Side-chain choices in a minibinder against a DUF2505 protein

The target is a DUF2505 domain-containing protein from Actinomycetes, possibly just one domain of it. Its binding site spans helices, strands and loops, mixing hydrophobic side chains with polar and charged ones.

Target sequence: MSRSFEIVSESAASVDAIHAAFGREDYWLDRLAGDAASTLDSFTVDAAGVIEVHITQHLGRQVLPSLVANFVPRDLKLLYRETWRLAGDGRVRGESNVTASGGLGASRADNTLSPSGTASQLRATGNVVVKIPLVGGKLEKSIGESLAKSIPATLRYTTTWIAEHS

Starting binder, 74 residues in three helices: SEEEFLAAHPRAKIAFMILEGIVESAVEQKRAAGNAAGLRLAQEALRELKALRREEVREGARRFAEHRARMRRR

Computed backbone of the complex, before any changes:
């Protein structure tokens, strides 16, 4: 069973400005600042201009109290892959994929960034699957709700980042 | 602020949701089995994990603020 989500959010920044920010490594490093558990494993822009980002989040590398560690898989991590590309019609399309080690869960989102006058609109649709016994369904719902809030928040962060780096 | 950090770092929030979910699953398993000793240990682990979450969010907010100050331009 999975939990679907869809969110629409707006930015005063143009599609081109947002796409340009995604094409900068310092933008991605700034997005990870403060999160000691995450590493930017790869940032590439290929010859066609496709942006691809890989991030690993290490859930088991923090110093967990020993009592907590007894309940958590030793090498738990989340592997994030994110791509963005020009769609050829003034839009920018993105794809986000997350997998949890040990088959504990996954998420996928399809993103479309479209012009709205001189501004832009982001539409994100996707789903969340959690395969943790007894709590999977509730956690799928909670994560989906969290993504619905954090996608607009990330877009606001990006808009501010662009203004500060123009 | 911690709110600004979490808004900018949804991955950190989701990471704690997953960790707490794993321990909460253990709590429910021990409860369903009638394992009173195991239940007590799992509940204590959940409390300790939530305390760790609070500390990690505080540290993350501090690092985020320091990073923003270094990168700020006039």
């Amino acid at each position: 069973m999975s939990r679907s989500f869809e969110i629409v959010s707006e930015s005063a920044a143009s599609v081109d400005a947002i796409h340009a920010a995604f094409g900068r490594e310092d933008y991605w490093l700034d997005r990870l600042a403060g999160d000691a558990a995450s590493t930017l494993d790869s940032f590439t822009v290929d010859a066609a201009g496709v942006i691809e980002v890989h991030i690993t989040q290490h859930l088991g590398r923090q110093v967990l109290p020993s009592l907590v560690a007894n309940f958590v898989p030793r090498d738990l991590k989340l592997l994030y892959r994110e791509t963005w590309r020009l769609a050829g019609d003034g839009r920018v399309r993105g794809e986000s994929n997350v997998t949890a080690s040990g088959g504990l869960g996954a998420s996928r989102a399809d993103n479309t960034l479209s012009p709205s006058g001189t501004a832009s609109q982001l539409r994100a649709t996707g789903n969340v699957v959690v395969k943790i016994p007894l709590v999977g369904g509730k956690l799928e719902k909670s994560i989906g709700e969290s993504l619905a809030k954090s996608i607009p928040a990330t877009l606001r962060y990006t808009t501010t980042w662009i203004a500060e780096h123009s | 602020s911690e709110e600004e950090f979490l808004a900018a770092h949804p991955r950190a929030k989701i990471a704690f949701m997953i960790l707490e979910g794993i321990v909460e699953s253990a709590v429910e398993q021990k409860r369903a089995a009638g394992n009173a000793a195991g239940l007590r240990l799992a509940q204590e682990a959940l409390r300790e994990l939530k305390a760790l979450r609070r500390e990690e969010v505080r540290e993350g907010a501090r690092r985020f603020a320091e990073h923003r100050a270094r990168m700020r331009r006039r």

Every structure and effect described here is computed rather than measured. Each round mutates the current lead, meaning the best binder so far, and mutations carry forward only where stated.

Do Ala45Arg and Arg63Lys hurt or help binding? Neither, by prediction. In the binder's third helix, Arg45 keeps alanine's contacts with target Leu67 and Phe71 but loses Val68, while Lys63 gives up a hydrogen bond to the backbone of target Gly34. New contacts from binder Ala7 to target Ala153 and Thr154 may offset these losses.

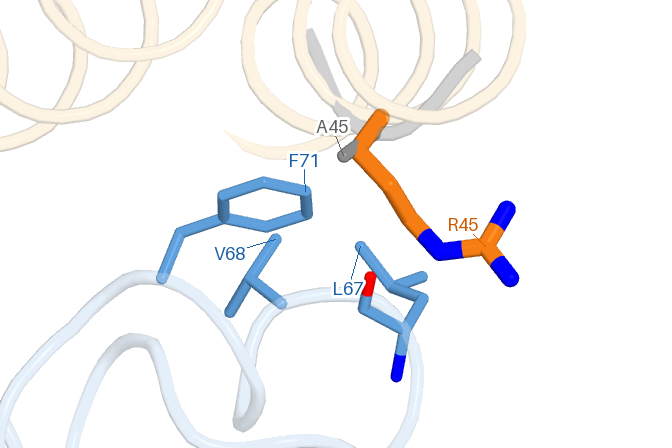
Ala45Arg beside target Leu67, Val68 and Phe71, with the old side chain gray, the new one orange and target residues blue. Here and below, any dashes link polar atoms that lie close in one sampled model; the discussion ignores those that don't recur across predictions.

Is the variant with Leu41Phe and Phe64Tyr an improvement or a regression? Neither; its modelled binding is on par with the current lead. Binder position 41, in the third helix, rests against target Leu67 with either side chain. Further along, Tyr64 keeps target Tyr157 but loses Ala33, and its added hydroxyl finds no evident partner.

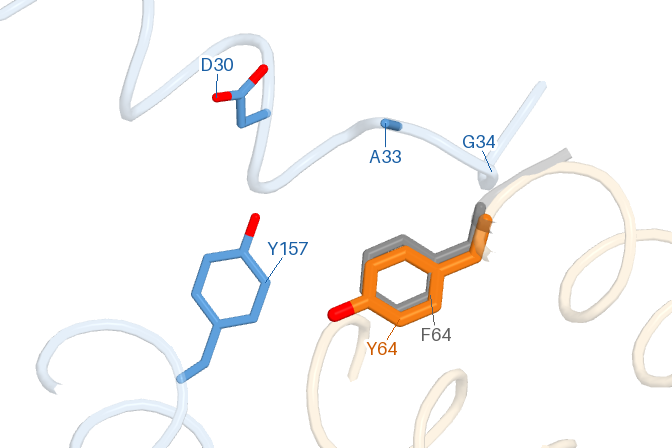
Phe64Tyr with target Asp30, Ala33, Gly34 and Tyr157.

Would Leu41Thr and Glu56Asp tighten or loosen the grip on the target? Neither is expected. In the third helix, the binder's smaller Thr41 trades target Leu67 for Phe71, and the shortened acid at position 56 no longer reaches target Gln62. Neither original contact appears essential.

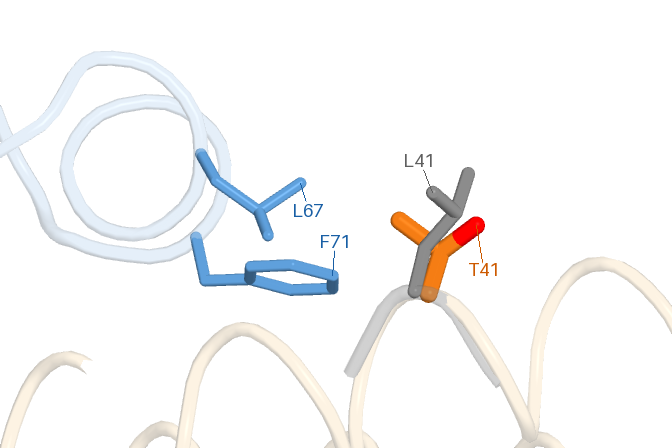
Leu41Thr with target Leu67 and Phe71.

Do Leu52Phe and Phe64Trp weaken or strengthen binding? They are predicted to strengthen it, and both enter the current lead. In the binder's third helix, Leu52 meets only target Leu64, whereas phenylalanine also covers Pro65 of the same loop. Binder Trp64 retains target Ala33 and Tyr157 with a broader ring system. Larger aromatic faces plausibly bury more nonpolar surface, though neither mutation can be credited alone.

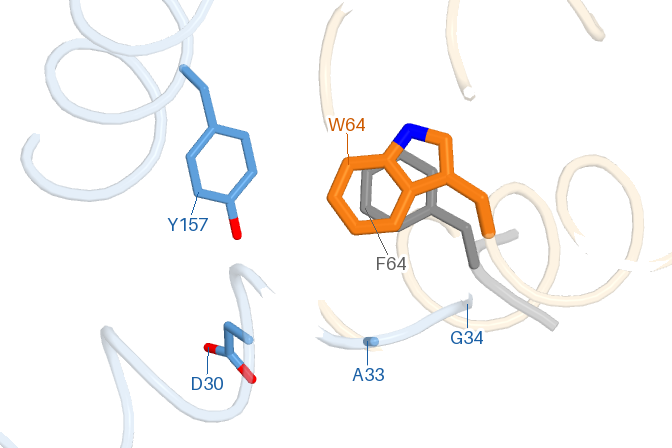
Phe64Trp with target Asp30, Ala33, Gly34 and Tyr157.

What do Glu28Trp and Arg74Glu mean for target engagement? Probably no change, according to the prediction. In the binder's second helix, Glu28 only grazes target Leu134, and tryptophan, for all its size, merely brushes Leu134 and Val135. At the binder's tail, Glu74 loses arginine's salt bridge to target Asp30 and hydrogen bond to His165.

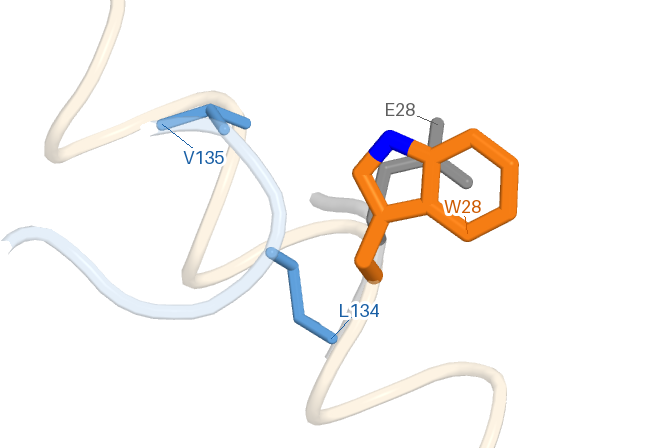
Glu28Trp with target Leu134 and Val135.

Do Ala7Glu and Glu28Leu hurt or help binding? They help, as modelled, and both are carried forward. Binder Leu28 settles against target Leu134, which glutamate hardly reaches, and an aliphatic side chain plausibly suits this hydrophobic loop better than a charge. In the first helix, binder Glu7 skims target Ala153, as alanine does, and also Arg156. Attraction to that arginine may contribute, so the credit remains unassigned.

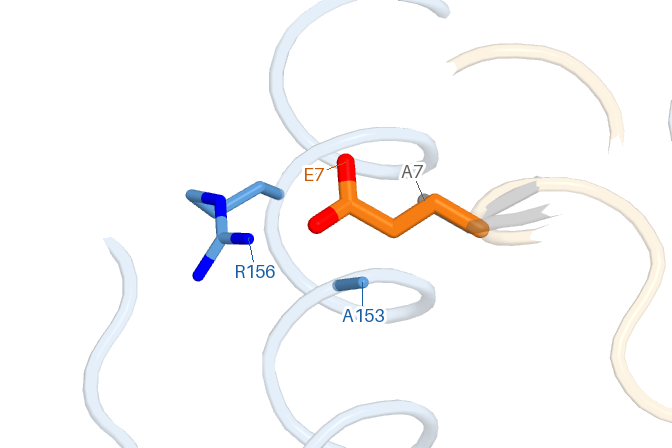
Ala7Glu with target Ala153 and Arg156.

Is the variant with Phe5His and Leu28Val an improvement or a regression? A regression in predicted binding. In the binder's first helix, Phe5 lies against target Gly34, but histidine finds no lasting contact. Nearby, binder His9 loses hydrogen bonds to the backbone of target Arg31 and Ala33. Binder Val28 still meets target Leu134, which points toward position 5 as the cause, although the shorter valine cannot be cleared.

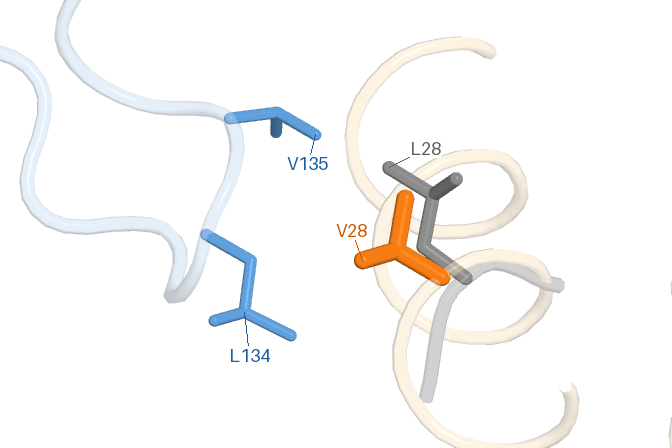
Leu28Val with target Leu134 and Val135.

Would Lys13Met and Leu28Met tighten or loosen the grip? Likely neither, by computation. In the second helix, binder position 13 only grazes target Ser146 with either residue. Binder Met28 preserves leucine's contact with target Leu134, suggesting that another flexible nonpolar chain can do the same job.

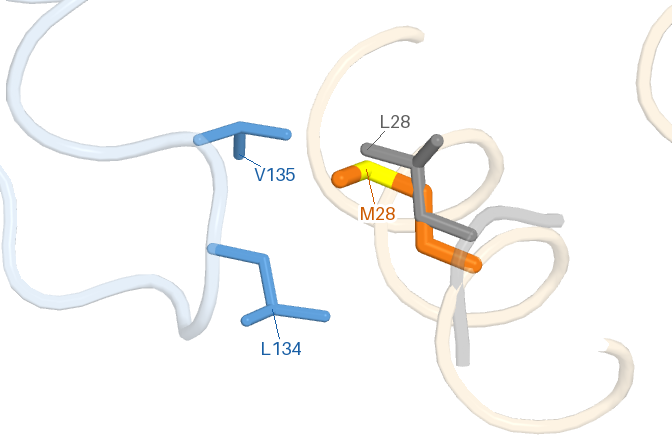
Leu28Met with target Leu134 and Val135.

Do Arg11Gln and Met17Tyr weaken or strengthen binding? Neither; predicted binding holds steady. Binder Arg11, early in the second helix, lies against target Ile55 and Tyr80 and forms a salt bridge with Glu82, but sits near the like charge of target Arg31. Glutamine exchanges all this for a hydrogen bond to target Asp35 and contact with Gln57, so relief from repulsion may be cancelled by lost packing. Binder Tyr17 keeps methionine's partners, target Ser142 and Ile143.

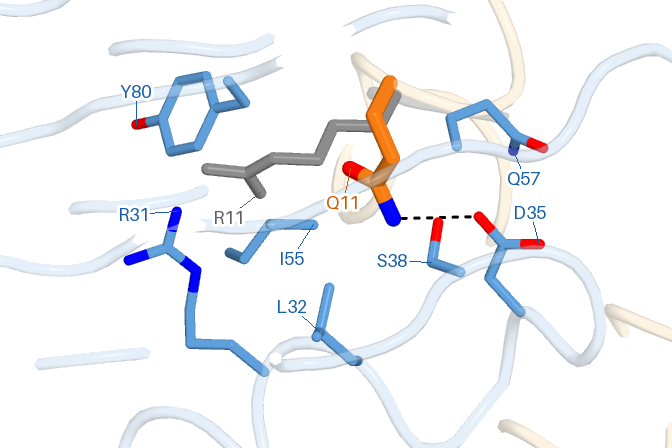
Arg11Gln with target Arg31, Asp35, Ile55, Gln57 and Tyr80.

What follows for target engagement from Ile14Val and Lys30Arg? No change is expected. In the binder's second helix, the smaller Val14 keeps target Ile143 but loses Leu147, while Arg30 leans on target Phe71, which lysine scarcely reaches. The loss and the gain may balance, or both may be minor.

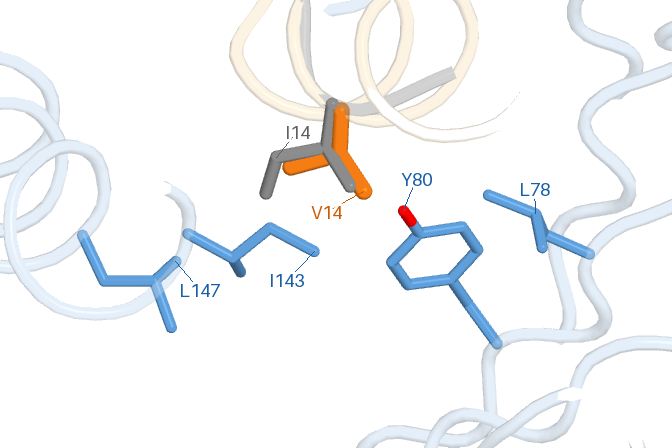
Ile14Val with target Leu78, Tyr80, Ile143 and Leu147.

Do Phe52Ser and Arg63Trp hurt or help binding? They are predicted to hurt. Binder Ser52 keeps target Pro65 but loses Leu64, as might be expected when a small polar group replaces a ring. Binder Trp63 adds target Ala33 to arginine's contact with Gly34, yet binder Phe5 leaves that glycine and binder His9 loses its hold on target Arg31 and Leu32. Lost hydrophobic cover, crowding by tryptophan, or both could be responsible.

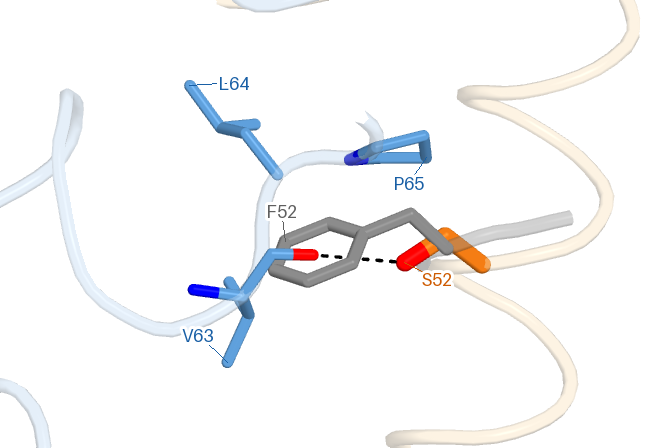
Phe52Ser with target Val63, Leu64 and Pro65.

Is the variant with Glu24Phe and Arg74Tyr an improvement or a regression? Neither; computed binding is about the same. Binder position 24, in the second helix, swaps a salt bridge with target Lys138 for nonpolar contact with Val135, apparently an even trade. At the binder's tail, Arg74 only brushes target Asp30 and His165, and tyrosine makes no consistent contact.

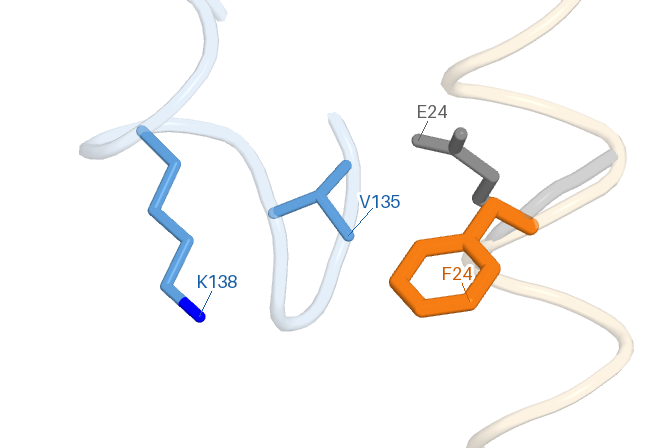
Glu24Phe with target Val135 and Lys138.

Would Phe16Tyr and Ala45Phe tighten or loosen the grip? Probably neither, as modelled. Binder position 16, in the second helix, has no stable target partner with either ring. Binder Phe45 keeps target Leu67 and Phe71 but loses Val68, just as arginine does there. Neighboring binder residues Glu44, Glu48 and Leu49 also lose contacts, suggesting that bulk displaces existing packing.

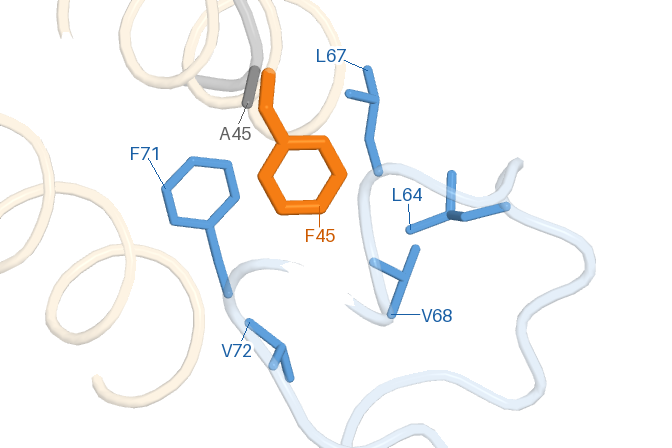
Ala45Phe with target Leu64, Leu67, Val68, Phe71 and Val72.

Do Ala8Glu and Arg11Leu weaken or strengthen binding? They strengthen predicted binding, and both join the current lead. Binder Leu11 keeps Ile55 and Tyr80 on the target's strands and adds Gln57, shedding both the salt bridge to target Glu82 and the positive charge near target Arg31. Unlike glutamine, it removes that charge while preserving hydrophobic packing, which may explain the difference. However, binder position 8, in the first helix, also goes from grazing target Arg31 to resting on Ala153, so either mutation could contribute.

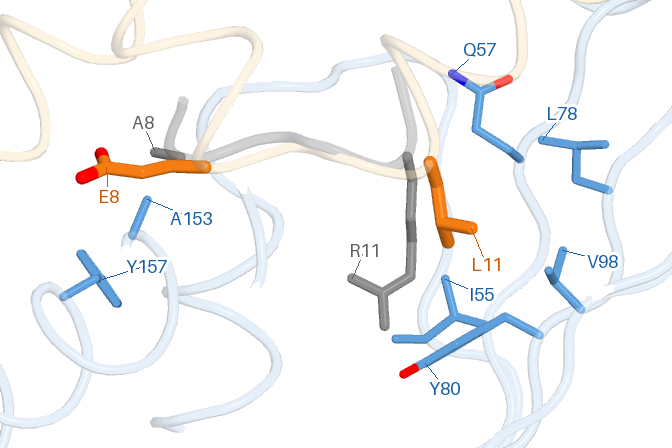
Arg11Leu and Ala8Glu with target Ile55, Gln57, Tyr80, Ala153 and Tyr157.

What do Met17His and Glu48Tyr mean for target engagement? Probably no change, by prediction. Binder His17 keeps target Ser142 and Ile143 and gains a hydrogen bond to Ser146, but binder Lys13 loses its own bond to that serine. In the third helix, binder Tyr48 retains target Leu67 and gives up Pro65. The new hydrogen bond seems simply to replace an old one.

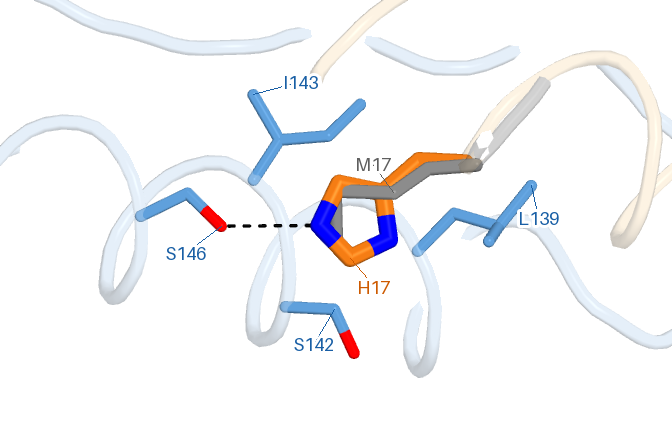
Met17His with target Leu139, Ser142, Ile143 and Ser146.

Do Ile14Leu and Arg74Ile hurt or help binding? Neither, as computed. Binder Leu14 keeps target Leu78 and Ile143 and also reaches Val98, while binder Ile74 drops arginine's faint contacts with target Asp30 and His165. The contacts do not explain why the extra packing brings no gain.

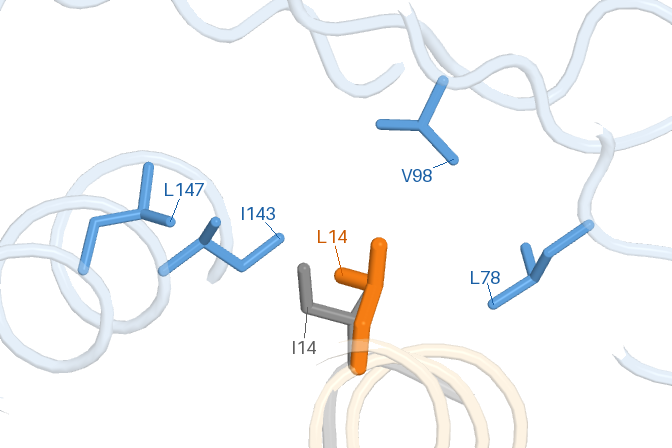
Ile14Leu with target Leu78, Val98, Ile143 and Leu147.

The best design overall carries Ala7Glu, Ala8Glu, Arg11Leu, Glu28Leu, Leu52Phe and Phe64Trp. Its predicted binding ranks far above that of the start, and its interface is modelled with confidence.

Final sequence: SEEEFLEEHPLAKIAFMILEGIVESAVLQKRAAGNAAGLRLAQEALRELKAFRREEVREGARRWAEHRARMRRR

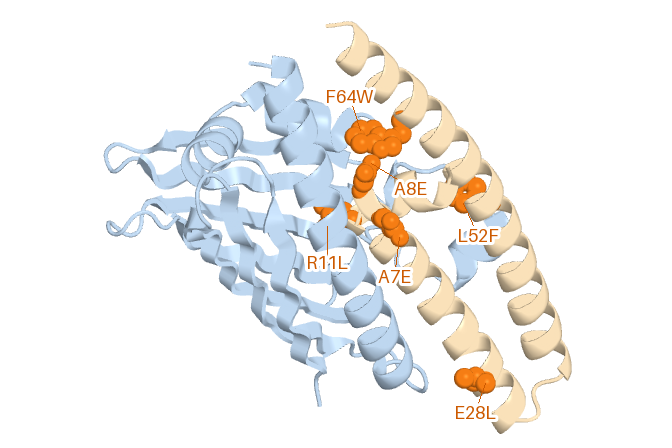
The final complex, with the target pale blue, the binder pale orange and side chains that differ from the start as orange spheres.

The predictions favor a binder whose second helix presents a largely nonpolar face: leucine at position 11 against target Ile55 and Tyr80, an aliphatic residue at 14 against target Ile143, and leucine or methionine at 28 against target Leu134. In the third helix, they favor phenylalanine at 52 over target Leu64 and Pro65, and tryptophan at 64 against target Ala33 and Tyr157. Near the binder's amino terminus, Phe5 and His9 hold the region around target Gly34, while glutamates at 7 and 8 meet target Lys149, Ser150 and Ala153. Because the mutations come in pairs, each single-position preference is an inference.

The combinations to avoid, on these predictions, are histidine at binder position 5 with valine at 28, and serine at 52 with tryptophan at 63. Both remove a contacting phenylalanine and disturb contacts around target Gly34. Size alone offers no reliable benefit: alanine suffices at binder position 45, and positions 17, 41 and 74 accept varied side chains with little change in modelled binding.